Target, an HTH hxlR-type domain-containing protein from Eubacteriales: MISFNNKKYVCLLDFAMDFIRGKWKALILCNLYNEPKRFLELQRMVEGISQKILNQNLKELETDGLVYKVLYAEIPPKIEYYLTDKGKEMTKLIKEFEAWSVKYYPELNGSCEYSSSKDSN

Starting nanobody, numbered sequentially along its chain: EVQLVESGGGVVQPGGSLRLSCAASGFTVEDNNMSWVRQAPGKGPEWVSSIFVEDGLPLYADSVKGRFTISRDNSKNTLYLQMNSLRPEDTALYYCAKEDDDTGGIVYSSQGTLVTVSS

Modelled complex:
Amino acid sequence: MISFNNKKYVCLLDFAMDFIRGKWKALILCNLYNEPKRFLELQRMVEGISQKILNQNLKELETDGLVYKVLYAEIPPKIEYYLTDKGKEMTKLIKEFEAWSVKYYPELNGSCEYSSSKDSN
Amino acid sequence: EVQLVESGGGVVQPGGSLRLSCAASGFTVEDNNMSWVRQAPGKGPEWVSSIFVEDGLPLYADSVKGRFTISRDNSKNTLYLQMNSLRPEDTALYYCAKEDDDTGGIVYSSQGTLVTVSS
Repeated sequence: MISFNNKKYVCLLDFAMDFIRGKWKALILCNLYNEPKRFLELQRMVEGISQKILNQNLKELETDGLVYKVLYAEIPPKIEYYLTDKGKEMTKLIKEFEAWSVKYYPELNGSCEYSSSKDSN
Repeated sequence: EVQLVESGGGVVQPGGSLRLSCAASGFTVEDNNMSWVRQAPGKGPEWVSSIFVEDGLPLYADSVKGRFTISRDNSKNTLYLQMNSLRPEDTALYYCAKEDDDTGGIVYSSQGTLVTVSS
């Protein structure tokens, strides 16, 4: 048994998996891998997520040290979400799940498409 | 079509209060990042306050903190700015603004509402 932040874990694998629990966190992290994104941009890219659930997941990812936000002093200000270094390393591991799917289920056609710099406009 | 129509400006004495309104159409205020920006005569635009979709997170310029309150009424699809303890330097044309979801750019109301603080 491992204890961390008032939670108990069976082993380090159990601990690591808790960082990406639920339907949405892995998708959010992957959409932040190549570039930062605004909140509403993330909601658009992670199809089906509500604003409430996205906000909840971003707060948890921030608390867990995988994501941070930056306030840019523009007029008006802009908030963008970024991966931390720990978040980038976790996301590299997560992307191997998609690679596994491509290898073992090549008949499926639906790789995740991650946004790039197109939202700069 | 996205439209923003502001109202509630006027002439007040220092220390007075005003409440600005911004009625929105073509989108839902609750689902968008919304802002107030002002422009004093002969000066560039100055950010006043924003309310973000993340649980209605309000932010304020240092010059207005503690005096101004941004809010929204989702049933009326309207953004508000409550301005208390007004000062002569708050005199400006006040605009409301919406972040454009597709471009990240800003859509401003076209006319603004004038606030004049003078004795």

All structures and binding effects here are computed predictions, and none is an experimental measurement.

## Design 1

Carrying S50->G/T103->N/I106->V, the nanobody is probably a much weaker binder than the starting design. Originally, binder I106 packs against target P76, while S50 grazes target P76 and P77, and T103 grazes target R38. The variant cannot be placed on the target with confidence, so its contacts are unknown. Shrinking two side chains beside the prolines may remove support there. The start remains the working design.

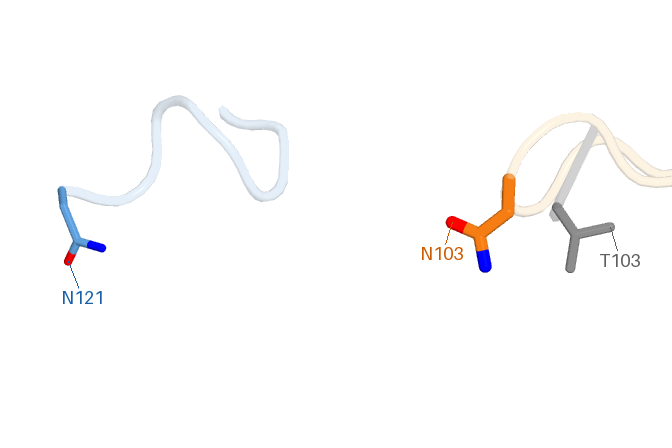
T103->N with target N121; close-ups show the old side chain in gray, the new one in orange and target residues in blue. In every panel, a dashed line is a polar contact in that particular model; some don't hold up in repeat predictions, and the text doesn't count them.

## Design 2

The E54->V/D101->P variant's predicted affinity for the target decreases. Binder V54 still rests on target F39 but cannot make the glutamate's hydrogen bond to Y81. Binder P101 keeps a backbone hydrogen bond to target R38 and meets L40, but loses the bond to R44. A new salt bridge from binder D102 to target R44 apparently does not cover these losses, and both edits are dropped.

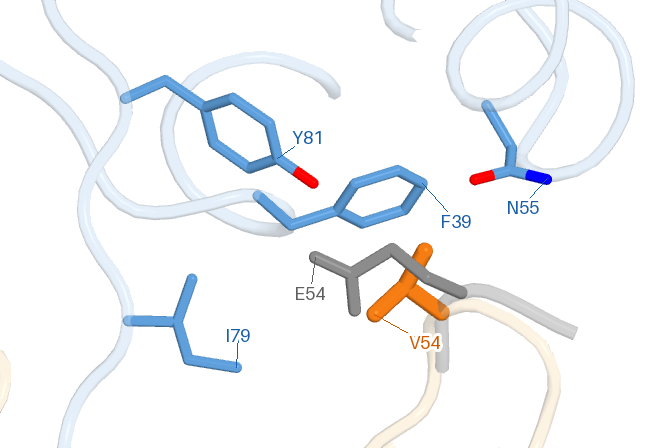
E54->V with target F39, N55, I79 and Y81.

## Design 3

The modelled effect of E54->D/D55->E/G104->A on binding is about neutral. Binder D54 retains target F39 and Y81, while E55 trades the salt bridge with target K59 for packing and a backbone hydrogen bond at N55. Binder A104 stays peripheral. Elsewhere, binder D101 gains a salt bridge to target R38, and D31 stops packing against target Q51. Gains and losses may cancel, and the working design is unchanged.

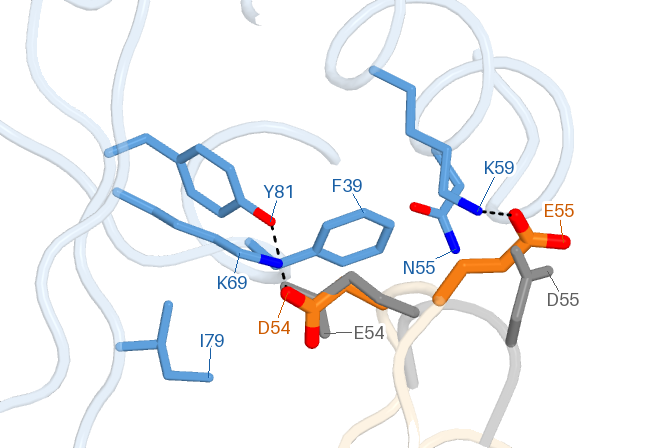
E54->D/D55->E with target F39, N55, K59 and Y81.

## Design 4

Predicted affinity class for D31->L/I106->H: improved. Binder L31 keeps the packing and backbone hydrogen bond with target Q51, and H106 lies against target P76 as the isoleucine did. Leucine may suit the glutamine's methylenes, and a flat ring the proline, but neither edit is tested alone.

Elsewhere, binder V37 reaches target P76, D100 gains a backbone hydrogen bond to target R38, and D102 forms a salt bridge with target R44, which loses its bond to binder D101. Both edits enter the working design.

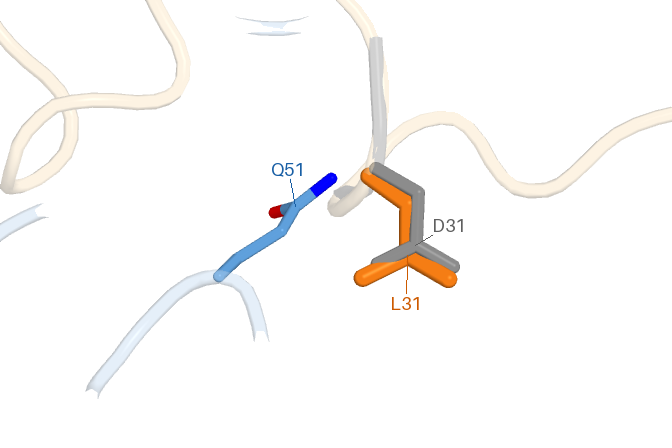
D31->L with target Q51.

## Design 5

Computed binding verdict, S35->V/D55->Y in the binder: worsened. Binder D55 has a salt bridge to target K59 and a hydrogen bond to target N55, whereas the uncharged tyrosine only brushes N55 and K69. Binder V35 still meets target P76, but V37 comes away from target I75 and P76, and F52 from target P77. Lost charge pairing and looser loop packing could each contribute. Neither edit is kept.

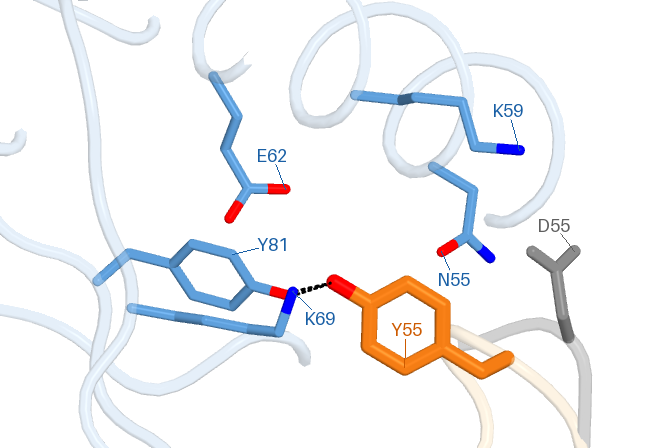
D55->Y with target N55, K59, E62, K69 and Y81.

## Design 6

With S35->R/V53->T/D102->Y, the nanobody is expected to bind far more weakly than the working design. No reliable complex emerges, so only the old contacts offer clues. Arginine may be too bulky where binder S35 meets target P76. Threonine brings a hydroxyl to where binder V53 touches target F39, L40 and Q51, and tyrosine cannot reproduce binder D102's salt bridge to target R44. The edits are discarded.

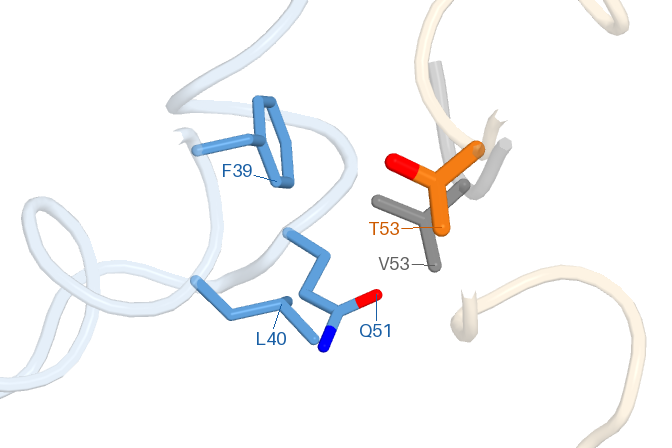
V53->T with target F39, L40 and Q51.

## Design 7

The D101->S/D102->E/G104->S variant's modelled affinity increases. Binder S101 stays on target L40, with its backbone hydrogen bond moving from R38 to R44. Binder E102 packs along target R44 in place of the earlier salt bridge, and S104 remains marginal. Target R38 gains packing from binder E99 and a backbone hydrogen bond from binder T103. The loop as a whole seems to fit the two arginines better, and all three edits are carried forward.

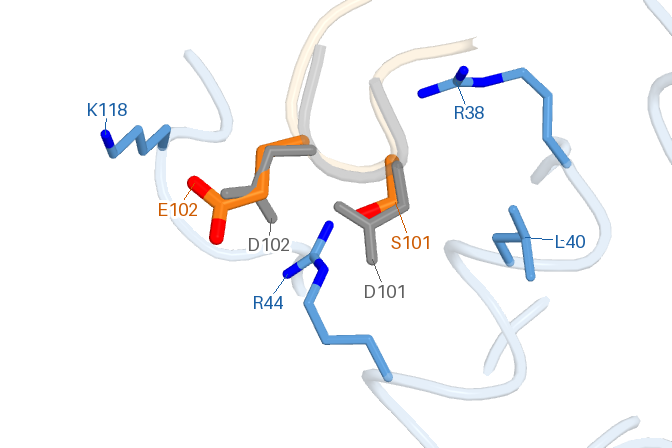
D101->S/D102->E with target R38, L40, R44 and K118.

## Design 8

The predicted effect of F52->Y/E54->D/S101->P on binding is detrimental. Binder Y52 keeps target I79 but replaces packing against P77 with a hydrogen bond to its backbone. Binder D54 adds a salt bridge to target K69, and P101 moves its backbone bond from target R44 to R38. New polar contacts must repay the cost of shedding water, and proline restricts the loop; either could matter. The working design stands.

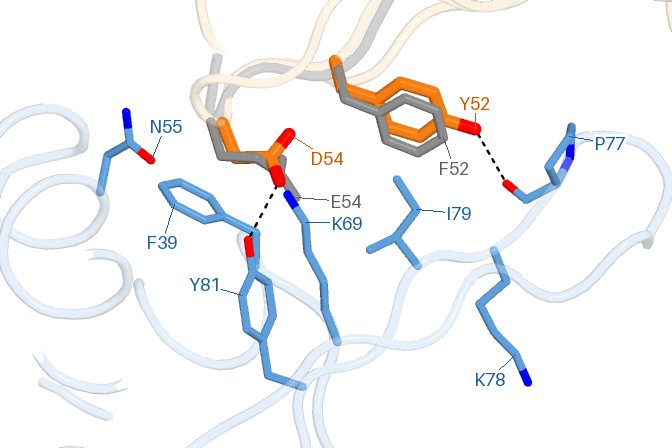
F52->Y/E54->D with target F39, K69, P77, I79 and Y81.

## Design 9

Computed affinity class for E54->D/P58->L: improved. The shorter binder D54 preserves packing with target F39 and the hydrogen bond to Y81, and now also meets I79. Binder V53 and D55 gain backbone hydrogen bonds to target N55, suggesting a more closely seated loop. Binder position 58 has no stable target contact before or after, but replacing its proline may let the backbone adjust. Since E54->D brings no net gain in its earlier combinations, it cannot take sole credit. Both edits join the working design.

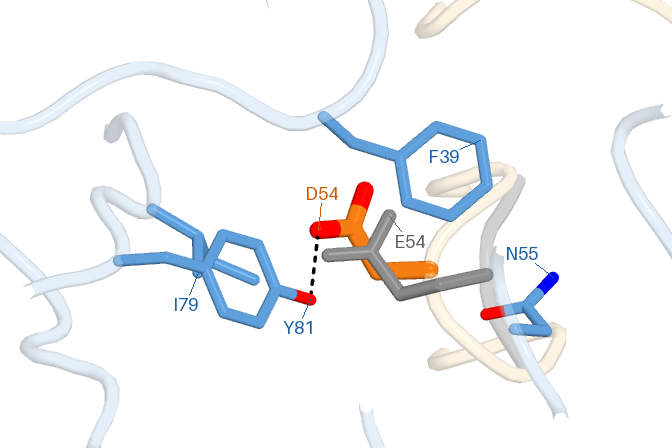
E54->D with target F39, N55, I79 and Y81.

## Design 10

Predicted binding verdict, D54->L/D100->E in the binder: greatly worsened. Binder L54 leans on target K69 and Y81, giving up the Y81 hydrogen bond and the packing with F39 and I79. Binder E100 retains the backbone bond to target R38, but S101 leaves target L40 and R44 for R38. The missing carboxylate at 54 is a plausible cause, though both loops change their contacts. Neither edit is retained.

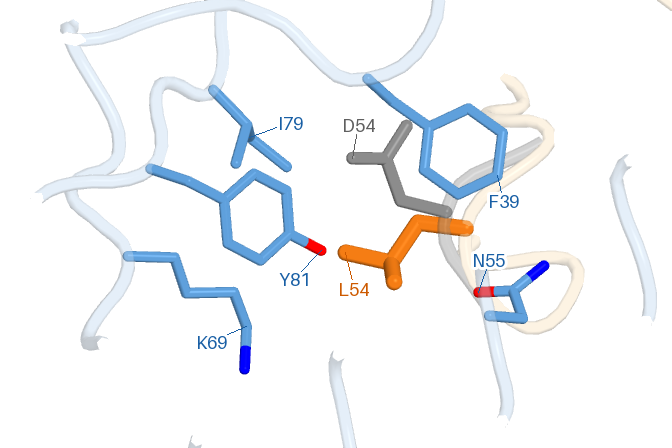
D54->L with target F39, K69, I79 and Y81.

## Design 11

Carrying E99->D/H106->Y, the nanobody is predicted to be a weaker binder than the working design. Binder D99 keeps the salt bridge to target R38 but no longer packs against it. Binder Y106 adds hydrogen bonds to the backbone of target P76 and P77. These seem insufficient, as binder V37, D100 and S101 lose contacts with target P76, R38 and L40, respectively. The pair is set aside.

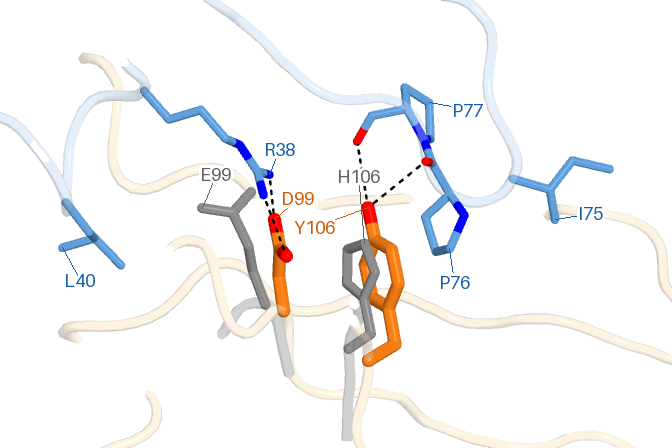
E99->D/H106->Y with target R38, L40, I75, P76 and P77.

## Design 12

The N33->V/F52->Y/S101->L variant's computed affinity decreases sharply. Binder position 33 only skims target L40 either way, and Y52 holds target I79 but loses P77. Binder L101 packs against target L40 and E41 without serine's backbone bond to R44. Contacts with target Q51, N55 and I79 also thin out, despite a new hydrogen bond from binder Y108 to the target I75 backbone. The larger side chains may unseat the binder, and the edits are dropped.

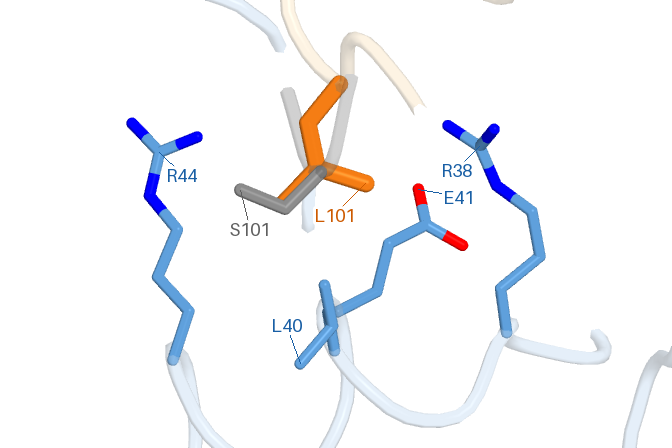
S101->L with target R38, L40, E41 and R44.

## Design 13

The modelled effect of F52->S/E99->D/S101->T on binding is strongly detrimental. Binder F52 spans target P77 and I79, whereas serine scarcely reaches I79, probably leaving a gap. Binder D99 keeps only its salt bridge to target R38, and T101 keeps target L40 but loses the R44 bond. Binder L59, D100 and E102 also lose contacts with target L71, R38 and R44, respectively. The working design is unchanged.

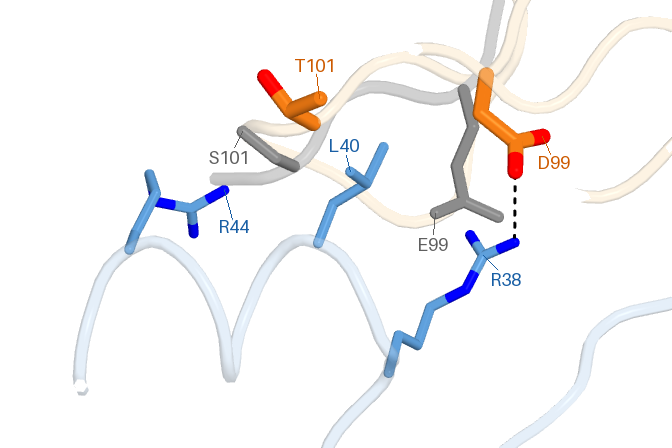
E99->D/S101->T with target R38, L40 and R44.

## Design 14

Predicted affinity class for D55->Y/E99->D: severely compromised. This time binder Y55 lies across target N55, L58, K59 and K69, and hydrogen bonds to target E62 and the K59 backbone. The K59 salt bridge is gone, however, and broader contact may be a poor substitute. Binder D99 again loses packing with target R38, L31 loses packing with target Q51, and S101 loses its bond to target R44. Neither edit is kept.

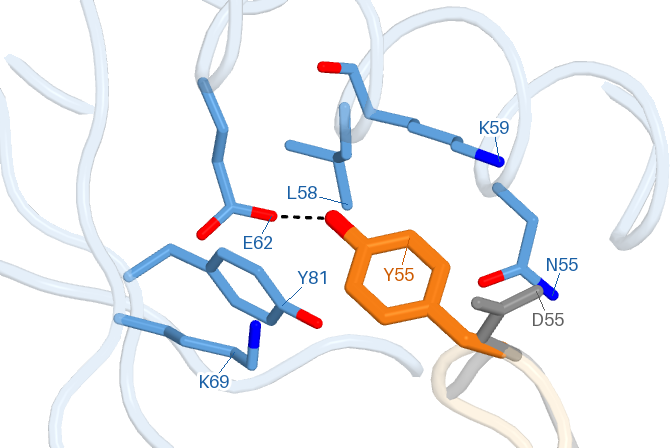
D55->Y with target N55, L58, K59, E62 and K69.

## Design 15

Modelled binding verdict, D54->V/T103->D in the binder: much worsened. Binder V54 touches target F39 and K69 but loses I79 and the Y81 hydrogen bond, again suggesting that this site needs an acceptor. Binder D103 gives up the backbone bond to target R38 and only grazes S117 and K118. Binder S35 and V37 also slip off target P76. Both edits are discarded.

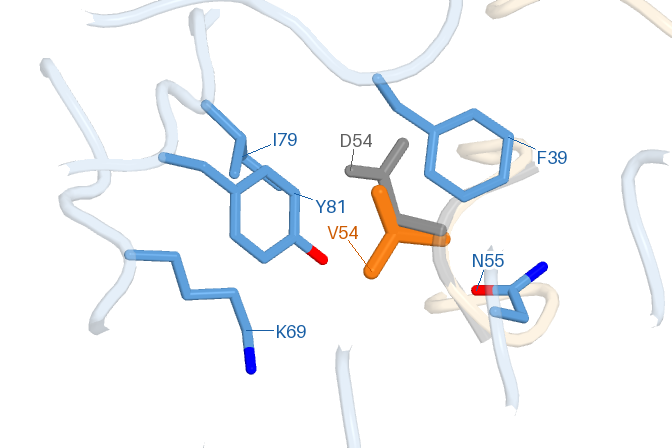
D54->V with target F39, K69, I79 and Y81.

## Design 16

With L31->D/V53->A/E102->D, the nanobody is expected to bind far more weakly than the working design. Binder A53 retains only target F39, losing valine's packing with L40 and Q51 and its backbone bond to N55. Binder D31 keeps its backbone bond to target Q51 without the packing, while D102 swaps packing on target R44 for a salt bridge. Poorer coverage of L40 and Q51 is a likely cost. The working design stands.

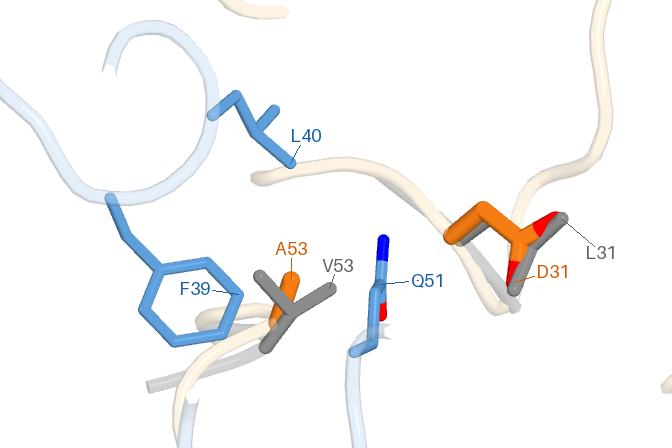
L31->D/V53->A with target F39, L40 and Q51.

## Design 17

The N32->I/F52->N variant's predicted affinity decreases steeply. Binder position 32 stays at the fringe of target L40. Polar binder N52 hardly meets target I79, where phenylalanine covers both P77 and I79. Binder D54 also loses target I79, and L59 loses target L71. As with serine, removing the ring seems to loosen neighboring contacts. Neither edit is carried forward.

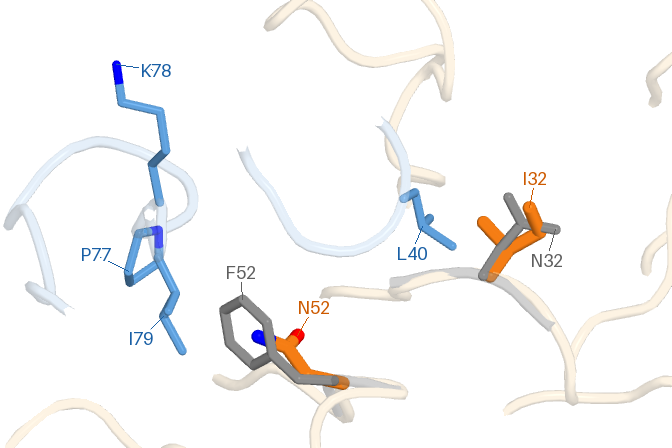
N32->I/F52->N with target L40, P77, K78 and I79.

## Final design

Design 9 is the best overall and is predicted to bind far better than the start, with a confidently modelled interface. It carries D31->L/E54->D/P58->L/D101->S/D102->E/G104->S/I106->H.

Final sequence: EVQLVESGGGVVQPGGSLRLSCAASGFTVELNNMSWVRQAPGKGPEWVSSIFVDDGLLLYADSVKGRFTISRDNSKNTLYLQMNSLRPEDTALYYCAKEDSETSGHVYSSQGTLVTVSS

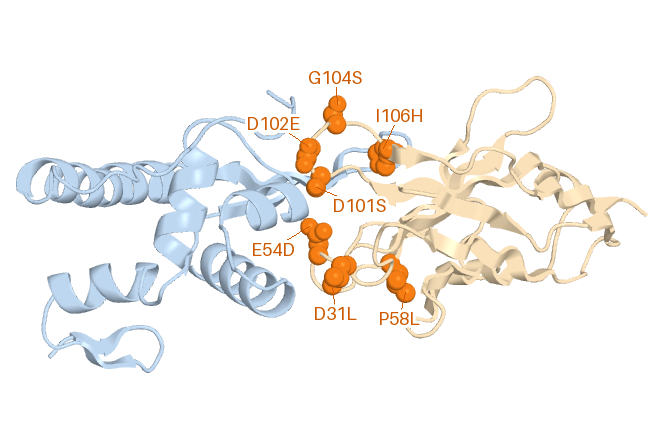
The whole final complex, with the target in pale blue, the binder in pale orange and side chains that differ from the start as orange spheres.

## What the target wants

Every design combines edits, so preferences at single positions are inferences. The predictions favor nonpolar cover at the center: binder F52 on target P77 and I79, and binder V53 on target F39, L40 and Q51. Binder L31 and L59 extend this packing to target Q51 and L71. The target's I75–P77 loop sits against binder S35, V37, W47 and H106.

Beside this packing, the predictions favor acids: binder D54 hydrogen bonding to target Y81, and binder D55 pairing with target K59. At target R38, they favor binder E99, long enough to pack as well as pair, supported by backbone bonds from binder D100 and T103. A small S101 and an E102 in the binder complete the fit at target L40 and R44.

The predictions disfavor binders with nonpolar residues at 54, tyrosine at 55, smaller or more polar residues at 52 or 53, aspartate at 99, larger residues at 35, or proline, leucine or threonine at 101. Added contacts generally fail to improve predicted binding when the existing packing and charge pairs are disturbed.